Client: A tyrosine stands among the polar and charged residues of a helix near the start of my target, prophage P1 protein 11, a phage transcription regulator from Bacilli. I want a nanobody against this protein.

The target sequence is: MNHSELIVNRMYEYMREQNITLNRLADLSGITASTLSNIVNRNSVPKADTLYKICIGLNISLTEFFNFPPYNEVKKD

The starting nanobody is: QVKLEESGGGLVQAGGSLRLSCAASGSTSSILYMGWFRQAPGKEREFVADINWLTGKKYYADSVKGRFTIYRDNYKNTVYLQMNSLKPEDTAVYYCNAFVPRGELDYWGQGTQVTVSS

Co-folded model of the target and the binder:
Amino acid sequence: MNHSELIVNRMYEYMREQNITLNRLADLSGITASTLSNIVNRNSVPKADTLYKICIGLNISLTEFFNFPPYNEVKKD
Amino acid sequence: QVKLEESGGGLVQAGGSLRLSCAASGSTSSILYMGWFRQAPGKEREFVADINWLTGKKYYADSVKGRFTIYRDNYKNTVYLQMNSLKPEDTAVYYCNAFVPRGELDYWGQGTQVTVSS
Repeated sequence: MNHSELIVNRMYEYMREQNITLNRLADLSGITASTLSNIVNRNSVPKADTLYKICIGLNISLTEFFNFPPYNEVKKD
Repeated sequence: QVKLEESGGGLVQAGGSLRLSCAASGSTSSILYMGWFRQAPGKEREFVADINWLTGKKYYADSVKGRFTIYRDNYKNTVYLQMNSLKPEDTAVYYCNAFVPRGELDYWGQGTQVTVSS
């Protein structure tokens, strides 16, 4: 699984828990809907500043967002 | 794009067990959740259980917790629902569902009838 897919899956897990749409997340994050759409639909890996804004929109930290494998471990096989 | 085929439904006495299967084919690499909804006559379709295809995290409706178990086959794009301690109120058409984040698309099977007699 590539990094774009991992990030999108994690983002949708939080969206599901908060019952929010992609458009609502864009609004809460202060980024354009097209920016989020590119991340989801075109396998675009977001830059750290975009990820930070998404995490603000989800009301979580970058640390919590990435607290899952492989991002919470080092030197995986 | 994604096609879902359910099987395993049927008639069973109360207290009995059934196992449902759902095989996904087509463009399956983008599936995030795969699982089951059900619809009894005259009622809205309701969530039963699903599984995150990447992490394996499982979710259950309160009405089925402790009685139903969802799991996947690591070698196939197939999800199973083991239904134990069946009750007449579990009678419904069970629909397989797959969610794909790209385009926010839900895919549905044709449904399989589960009938639990008292």

Consultant: Every structure and binding effect I describe is computed, and none is measured. Numbering runs sequentially along each chain, with no antibody scheme. Mutations are always in the nanobody, and each round is built on the running best and compared with it. The starting design has no reliably predicted binding position.

Client: What does Arg102His do in CDR3?

Consultant: It is predicted to bind worse, so the start remains the running best. A long, positive side chain becomes a shorter, mostly neutral ring, but neither version settles convincingly on the target, leaving no contacts to explain the difference.

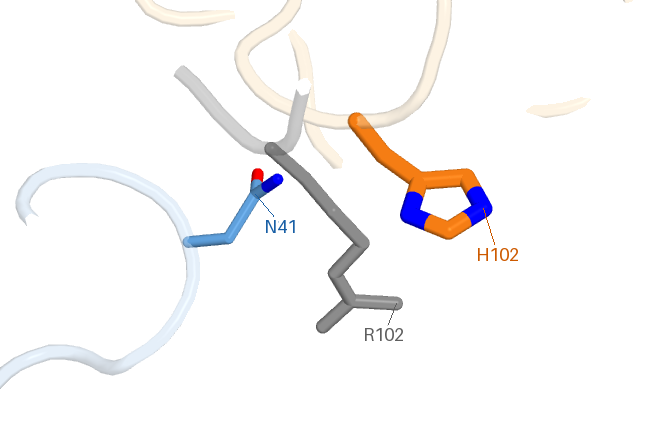
Arg102His near target Asn41, with the old binder laid onto the new pose, the old side chain in gray, the new one in orange and target residues in blue. Here and below, any dashes link polar atoms that lie close in one sampled model; some don't hold up in repeat predictions, and the text doesn't count them.

Client: And Tyr33Phe, in CDR1?

Consultant: This is predicted to bind far better and becomes the running best. The model now places the nanobody with confidence, with Phe33 against the target's Tyr12 and Arg16. A phenyl ring suits both an aromatic neighbour and arginine's long, flat-tipped side chain. Only a hydroxyl has gone, so I infer that this spot accommodates a polar tip poorly.

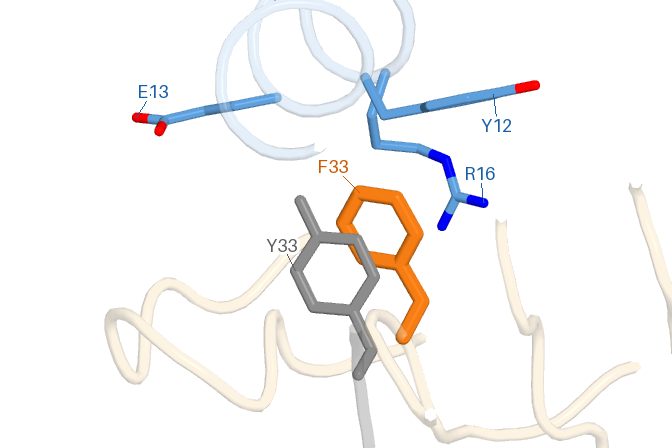
Tyr33Phe with target Tyr12, Glu13 and Arg16.

Client: How about Asn52Ser + Arg102Ser?

Consultant: The pair is predicted to bind better, and both mutations are carried forward. In CDR2, Asn52 only grazes the target's Glu13, whereas Ser52 sits against it and forms a hydrogen bond, a natural role for a hydroxyl beside a carboxylate. Arg102 bonds to the backbone of target Asn41, and Ser102 also hydrogen bonds to that residue.

Elsewhere, the nanobody's Phe33 gains contact with Glu13, its Phe47 with Arg16, and its Leu54 with Arg10. Leu54 leaves target Met1, and the nanobody's Glu104 loses a bond to Asn41. The new bond to Glu13 plausibly helps, but I cannot divide the credit between the mutations.

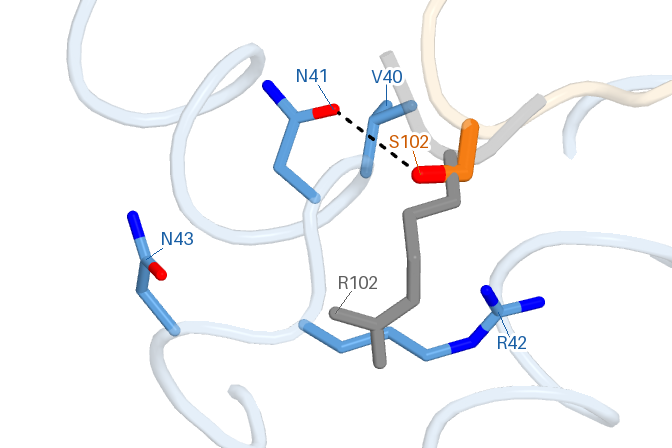
Arg102Ser with target Val40, Asn41, Arg42 and Asn43.

Client: What happens with Glu104Ile in CDR3?

Consultant: Predicted binding is much worse, and the glutamate stays. Glu104 lies against target Tyr12 and hydrogen bonds to it. Isoleucine cannot make that bond with its side chain and touches target Val40 instead. Over in CDR2, Leu54 loses the target's Arg10 and Phe68, and Lys57 loses its Glu17. The glutamate may therefore help position the whole nanobody.

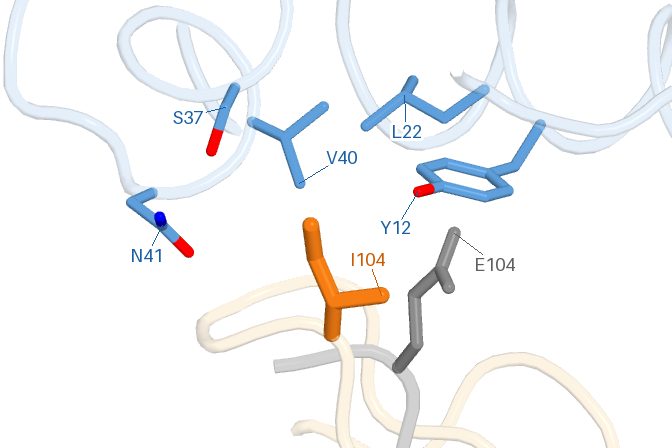
Glu104Ile with target Tyr12, Leu22, Val40 and Asn41.

Client: Suppose we take Ser52Tyr + Ser102Thr.

Consultant: That variant is predicted to bind far worse, so both serines remain. They hydrogen bond to the target's Glu13 and Asn41, respectively, while the variant has no dependable placement. Both replacements keep a hydroxyl, but tyrosine holds it much farther out and threonine adds a methyl branch. Crowding at 52 is a reasonable guess, though either change could contribute.

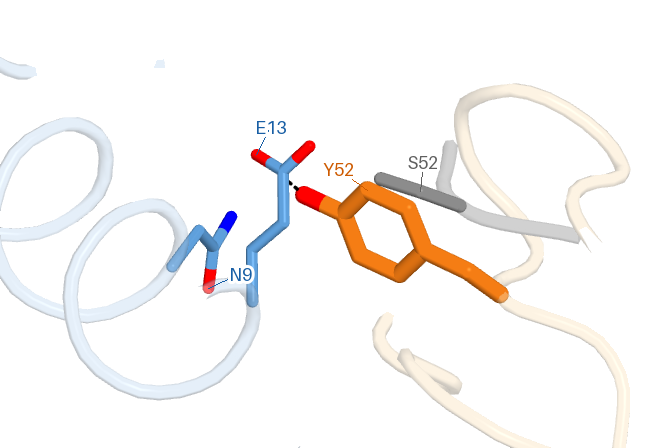
Ser52Tyr with target Asn9 and Glu13.

Client: What of Phe33Tyr + Thr55Ser?

Consultant: The prediction is for much worse binding, and neither is kept. In the running best, Phe33 touches target Glu13 and Arg16, while Thr55 in CDR2 hydrogen bonds to Glu13 and touches Phe68. The variant cannot be placed with confidence. Restoring the hydroxyl at 33 fits the earlier result there, but the cost of removing threonine's methyl is unknown.

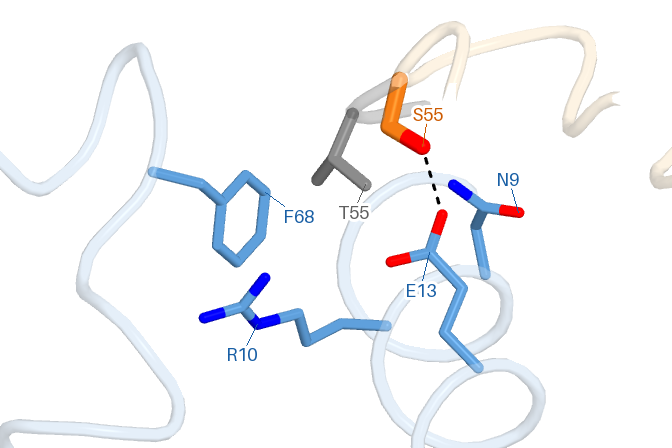
Thr55Ser with target Asn9, Arg10, Glu13 and Phe68.

Client: And Thr55Arg + Glu104Trp?

Consultant: These are predicted to bind far worse together, leaving the running best unchanged. Thr55 and Glu104 hydrogen bond to the target's Glu13 and Tyr12, respectively, and with both replaced no trustworthy pose emerges. Arginine could in principle pair with Glu13, but it is much longer than threonine, and tryptophan puts a bulky ring in place of a carboxylate. Either might disturb the fit.

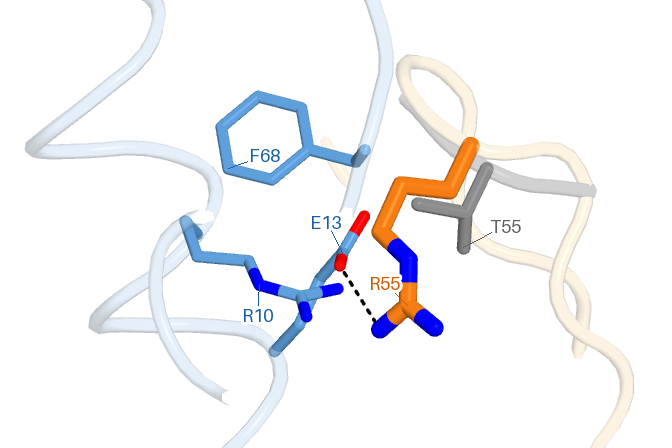
Thr55Arg with target Arg10, Glu13 and Phe68.

Client: Where does Leu32His + Ser52Asn leave us?

Consultant: With a variant predicted to bind much worse, which is dropped. Leu32 in CDR1 normally rests on target Asn9, and Ser52 bonds to Glu13, but the variant's position is uncertain. Histidine makes 32 more polar, and asparagine brings back a residue that earlier hardly reached Glu13. Their effects cannot be separated here.

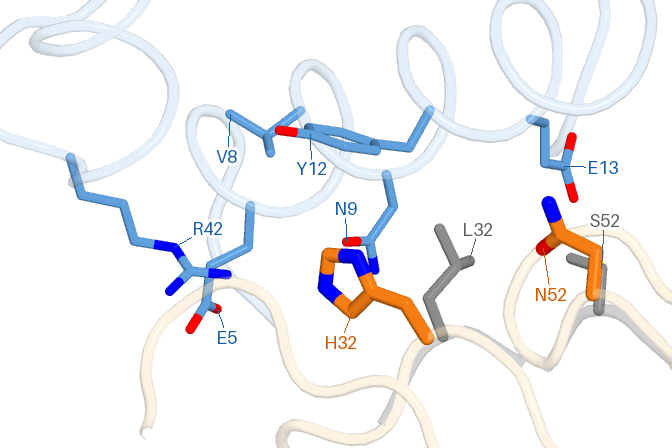
Leu32His + Ser52Asn laid onto the earlier design's pose, with target residues including Asn9, Tyr12 and Glu13.

Client: How does Phe33Gln + Glu104Thr fare?

Consultant: It is expected to bind far worse, so the running best stands. Phe33 loses the ring that lies against target Glu13 and Arg16, and Glu104 loses the carboxylate suited to bonding with Tyr12. The model finds no convincing arrangement. Glutamine is flexible and polar, and threonine is short, so perhaps neither can do its predecessor's job.

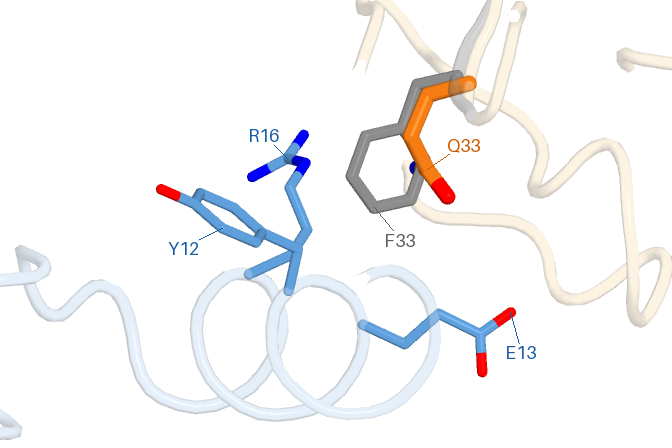
Phe33Gln laid onto the earlier design's pose, with target Tyr12, Glu13 and Arg16.

Client: What about Leu32Ile alone?

Consultant: It is predicted to bind far worse, and leucine stays. Ile32 keeps leucine's contact with target Asn9 and adds Tyr12. The nanobody's Ser52 also gains a hydrogen bond to Asn9, its Leu54 reaches Leu6, and its Pro101 reaches Val8. However, Leu54 loses Arg10 and Glu13, and the nanobody's Phe47 loses Arg16. Branching closer to the backbone may shift the interface, and the new contacts apparently do not compensate.

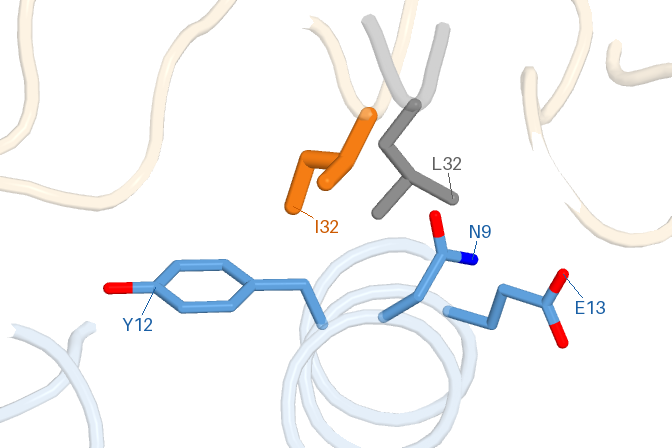
Leu32Ile with target Asn9, Tyr12 and Glu13.

Client: And Leu54Asp, in CDR2?

Consultant: Much worse binding is predicted, so it is discarded. Leu54 nestles among the target's Asn9, Arg10, Glu13 and Phe68, whereas the aspartate variant has no reliable pose. Although Arg10 offers an opposite charge, aspartate gives up nonpolar surface and would bring negative charge near Glu13. I infer that this patch prefers hydrophobic cover.

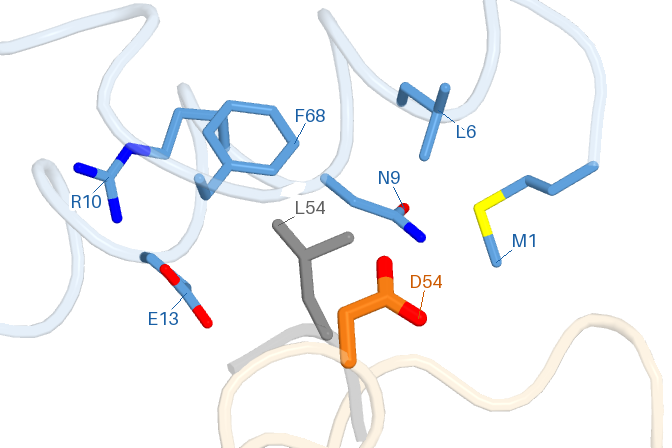
Leu54Asp laid onto the earlier design's pose, with target residues including Asn9, Arg10, Glu13 and Phe68.

Client: What comes of Leu54Trp + Ser102Gln?

Consultant: This combination is predicted to bind far better and takes over as the running best. Trp54 retains leucine's contacts with target Asn9, Arg10, Glu13 and Phe68, and extends to Met1 and Leu6. Gln102 gives up serine's hydrogen bond to Asn41 and only brushes the target's Val8, Val40 and Asn41.

The nanobody's Pro101 gains contact with Val8 and its Glu104 with Leu22. Meanwhile its Phe47 leaves Arg16, and its Lys57 loses contact with Glu17, salt bridge included. Tryptophan's broad ring covering a partly hydrophobic patch is the likeliest explanation, though no variant isolates it.

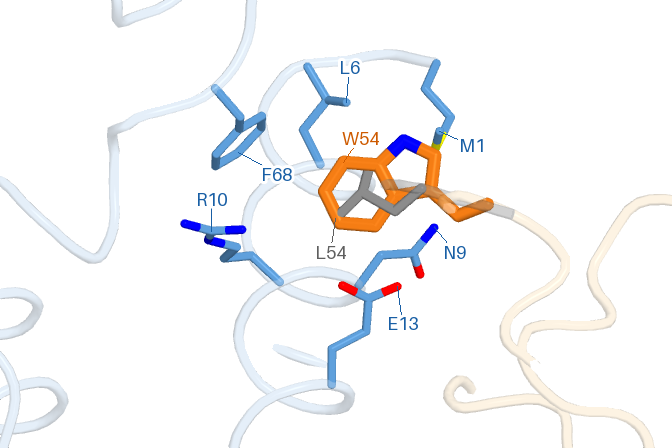
Leu54Trp with target Met1, Leu6, Asn9, Arg10, Glu13 and Phe68.

Client: How does Phe33Arg compare with that?

Consultant: It is predicted to bind much worse, and phenylalanine is retained. Phe33 now touches the target's Tyr12, Glu13 and Arg16. Of these, Arg33 keeps only Arg16, putting two positive charges close together. Repulsion probably adds to the loss of the ring, consistent with this position favoring a nonpolar aromatic.

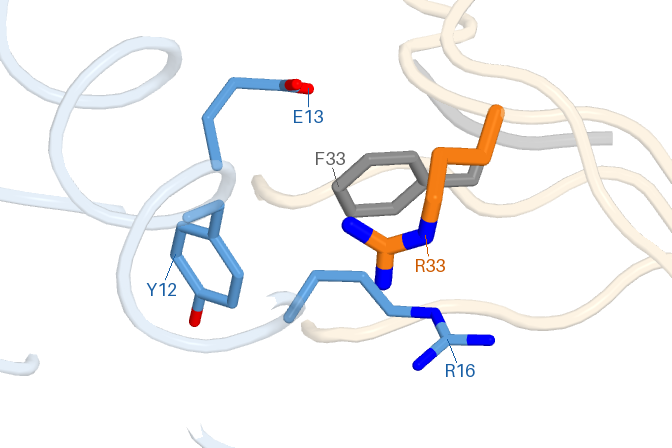
Phe33Arg with target Tyr12, Glu13 and Arg16.

Client: And Ser52His?

Consultant: Predicted binding gets far worse, so serine remains. Like serine, His52 touches target Glu13 and hydrogen bonds to it, and the nanobody's Lys57 even regains its salt bridge with Glu17. But neighbouring Trp54 loses the target's Leu6, Asn9 and Arg10. The larger side chain may push CDR2 out of place, so preserving a hydrogen bond seems insufficient.

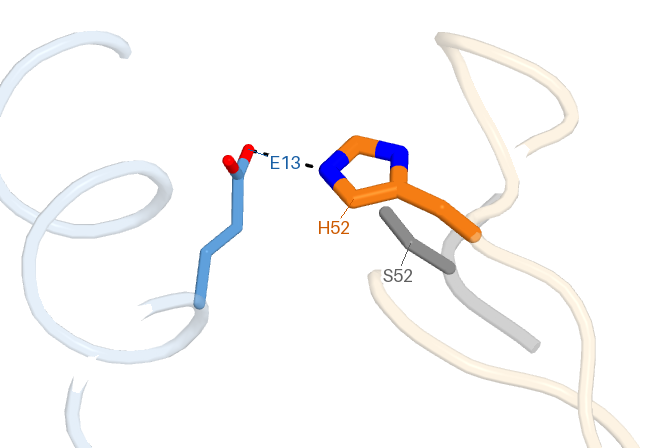
Ser52His with target Glu13.

Client: What is the effect of Leu32Phe + Asp50Val?

Consultant: The pair is predicted to bind far worse and is not carried forward. Leu32 touches target Asn9 and Tyr12, while Phe32 keeps Asn9 but trades Tyr12 for Glu5 and Val8. In CDR2, Asp50 forms a salt bridge with target Arg16, and uncharged Val50 makes no lasting contact. The nanobody's Phe99 picks up Arg16, but Trp54 again loses Leu6, Asn9 and Arg10. Extra bulk at 32, the missing salt bridge, or both could be responsible.

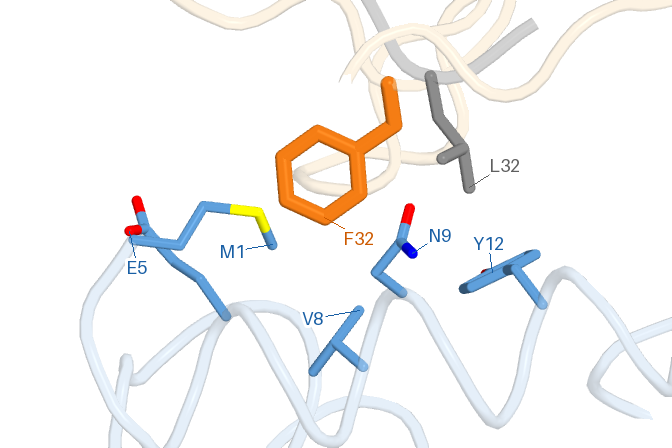
Leu32Phe with target residues including Glu5, Val8, Asn9 and Tyr12.

Client: And Pro101Glu, in CDR3?

Consultant: It is predicted to bind much worse, so proline stays. Pro101 lies against the target's Val8 and Tyr12, and the glutamate variant has no credible placement. Proline provides a compact nonpolar surface and restrains the loop. Glutamate probably sacrifices both while bringing charge to a hydrophobic spot.

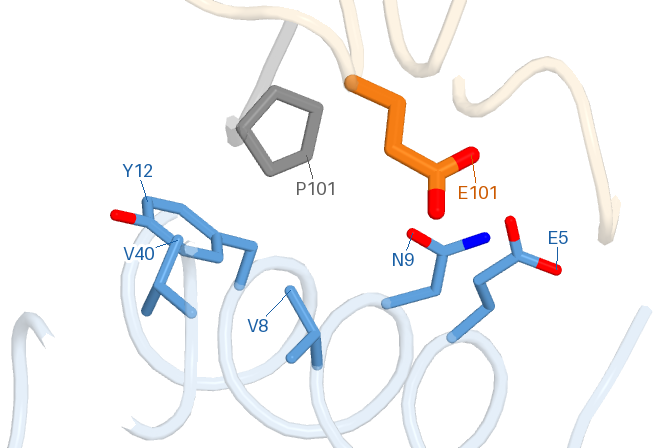
Pro101Glu laid onto the earlier design's pose, with target residues including Val8 and Tyr12.

Client: Which design is best overall?

Consultant: The one from the Leu54Trp + Ser102Gln round. Relative to the start, it carries Tyr33Phe + Asn52Ser + Leu54Trp + Arg102Gln. It is predicted to bind far better than the start, with a confidently modelled interface.

Its sequence is: QVKLEESGGGLVQAGGSLRLSCAASGSTSSILFMGWFRQAPGKEREFVADISWWTGKKYYADSVKGRFTIYRDNYKNTVYLQMNSLKPEDTAVYYCNAFVPQGELDYWGQGTQVTVSS

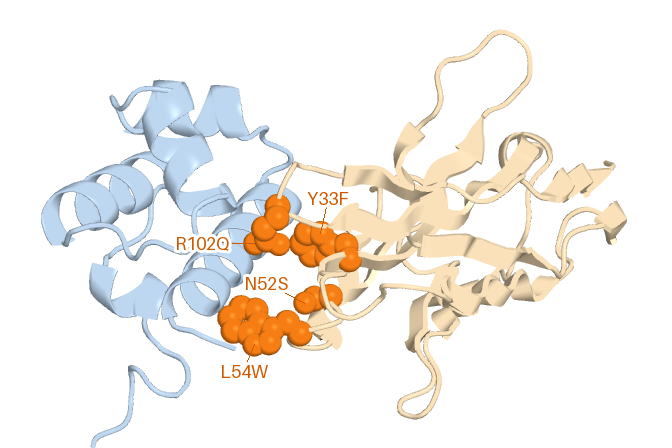
The whole final complex, with the target in pale blue, the binder in pale orange and side chains that differ from the start as orange spheres.

Client: So what does this target want from a binder?

Consultant: The predictions favor close coverage of the helix bearing the target's Asn9, Tyr12, Glu13 and Arg16. On the nanobody, that means a nonpolar aromatic at 33, leucine at 32, and Phe99 and Pro101 against Tyr12. Position 54 appears to want a broad hydrophobic side chain, such as tryptophan, reaching the target's Met1, Leu6 and Phe68.

The favored polar contacts come from the nanobody's small hydroxyl residues Ser52 and Thr55 bonding to Glu13, its Glu104 bonding to Tyr12, and its Asp50 pairing with Arg16. Its Tyr59 also rests on Arg16 and Glu17, and its Gly103 backbone bonds to Asn41. Positions 50, 55 and the apparently more tolerant 102 are less certain, since their evidence comes mostly or wholly from paired mutations, and 59, 99 and 103 are never varied.

The predictions argue against a polar tip or positive charge at 33, isoleucine at 32, bulk at 52, negative charge at 54 or 101, and a hydrophobic replacement for Glu104. They also caution against gaining a local contact at the cost of dislodging residue 54 from its patch.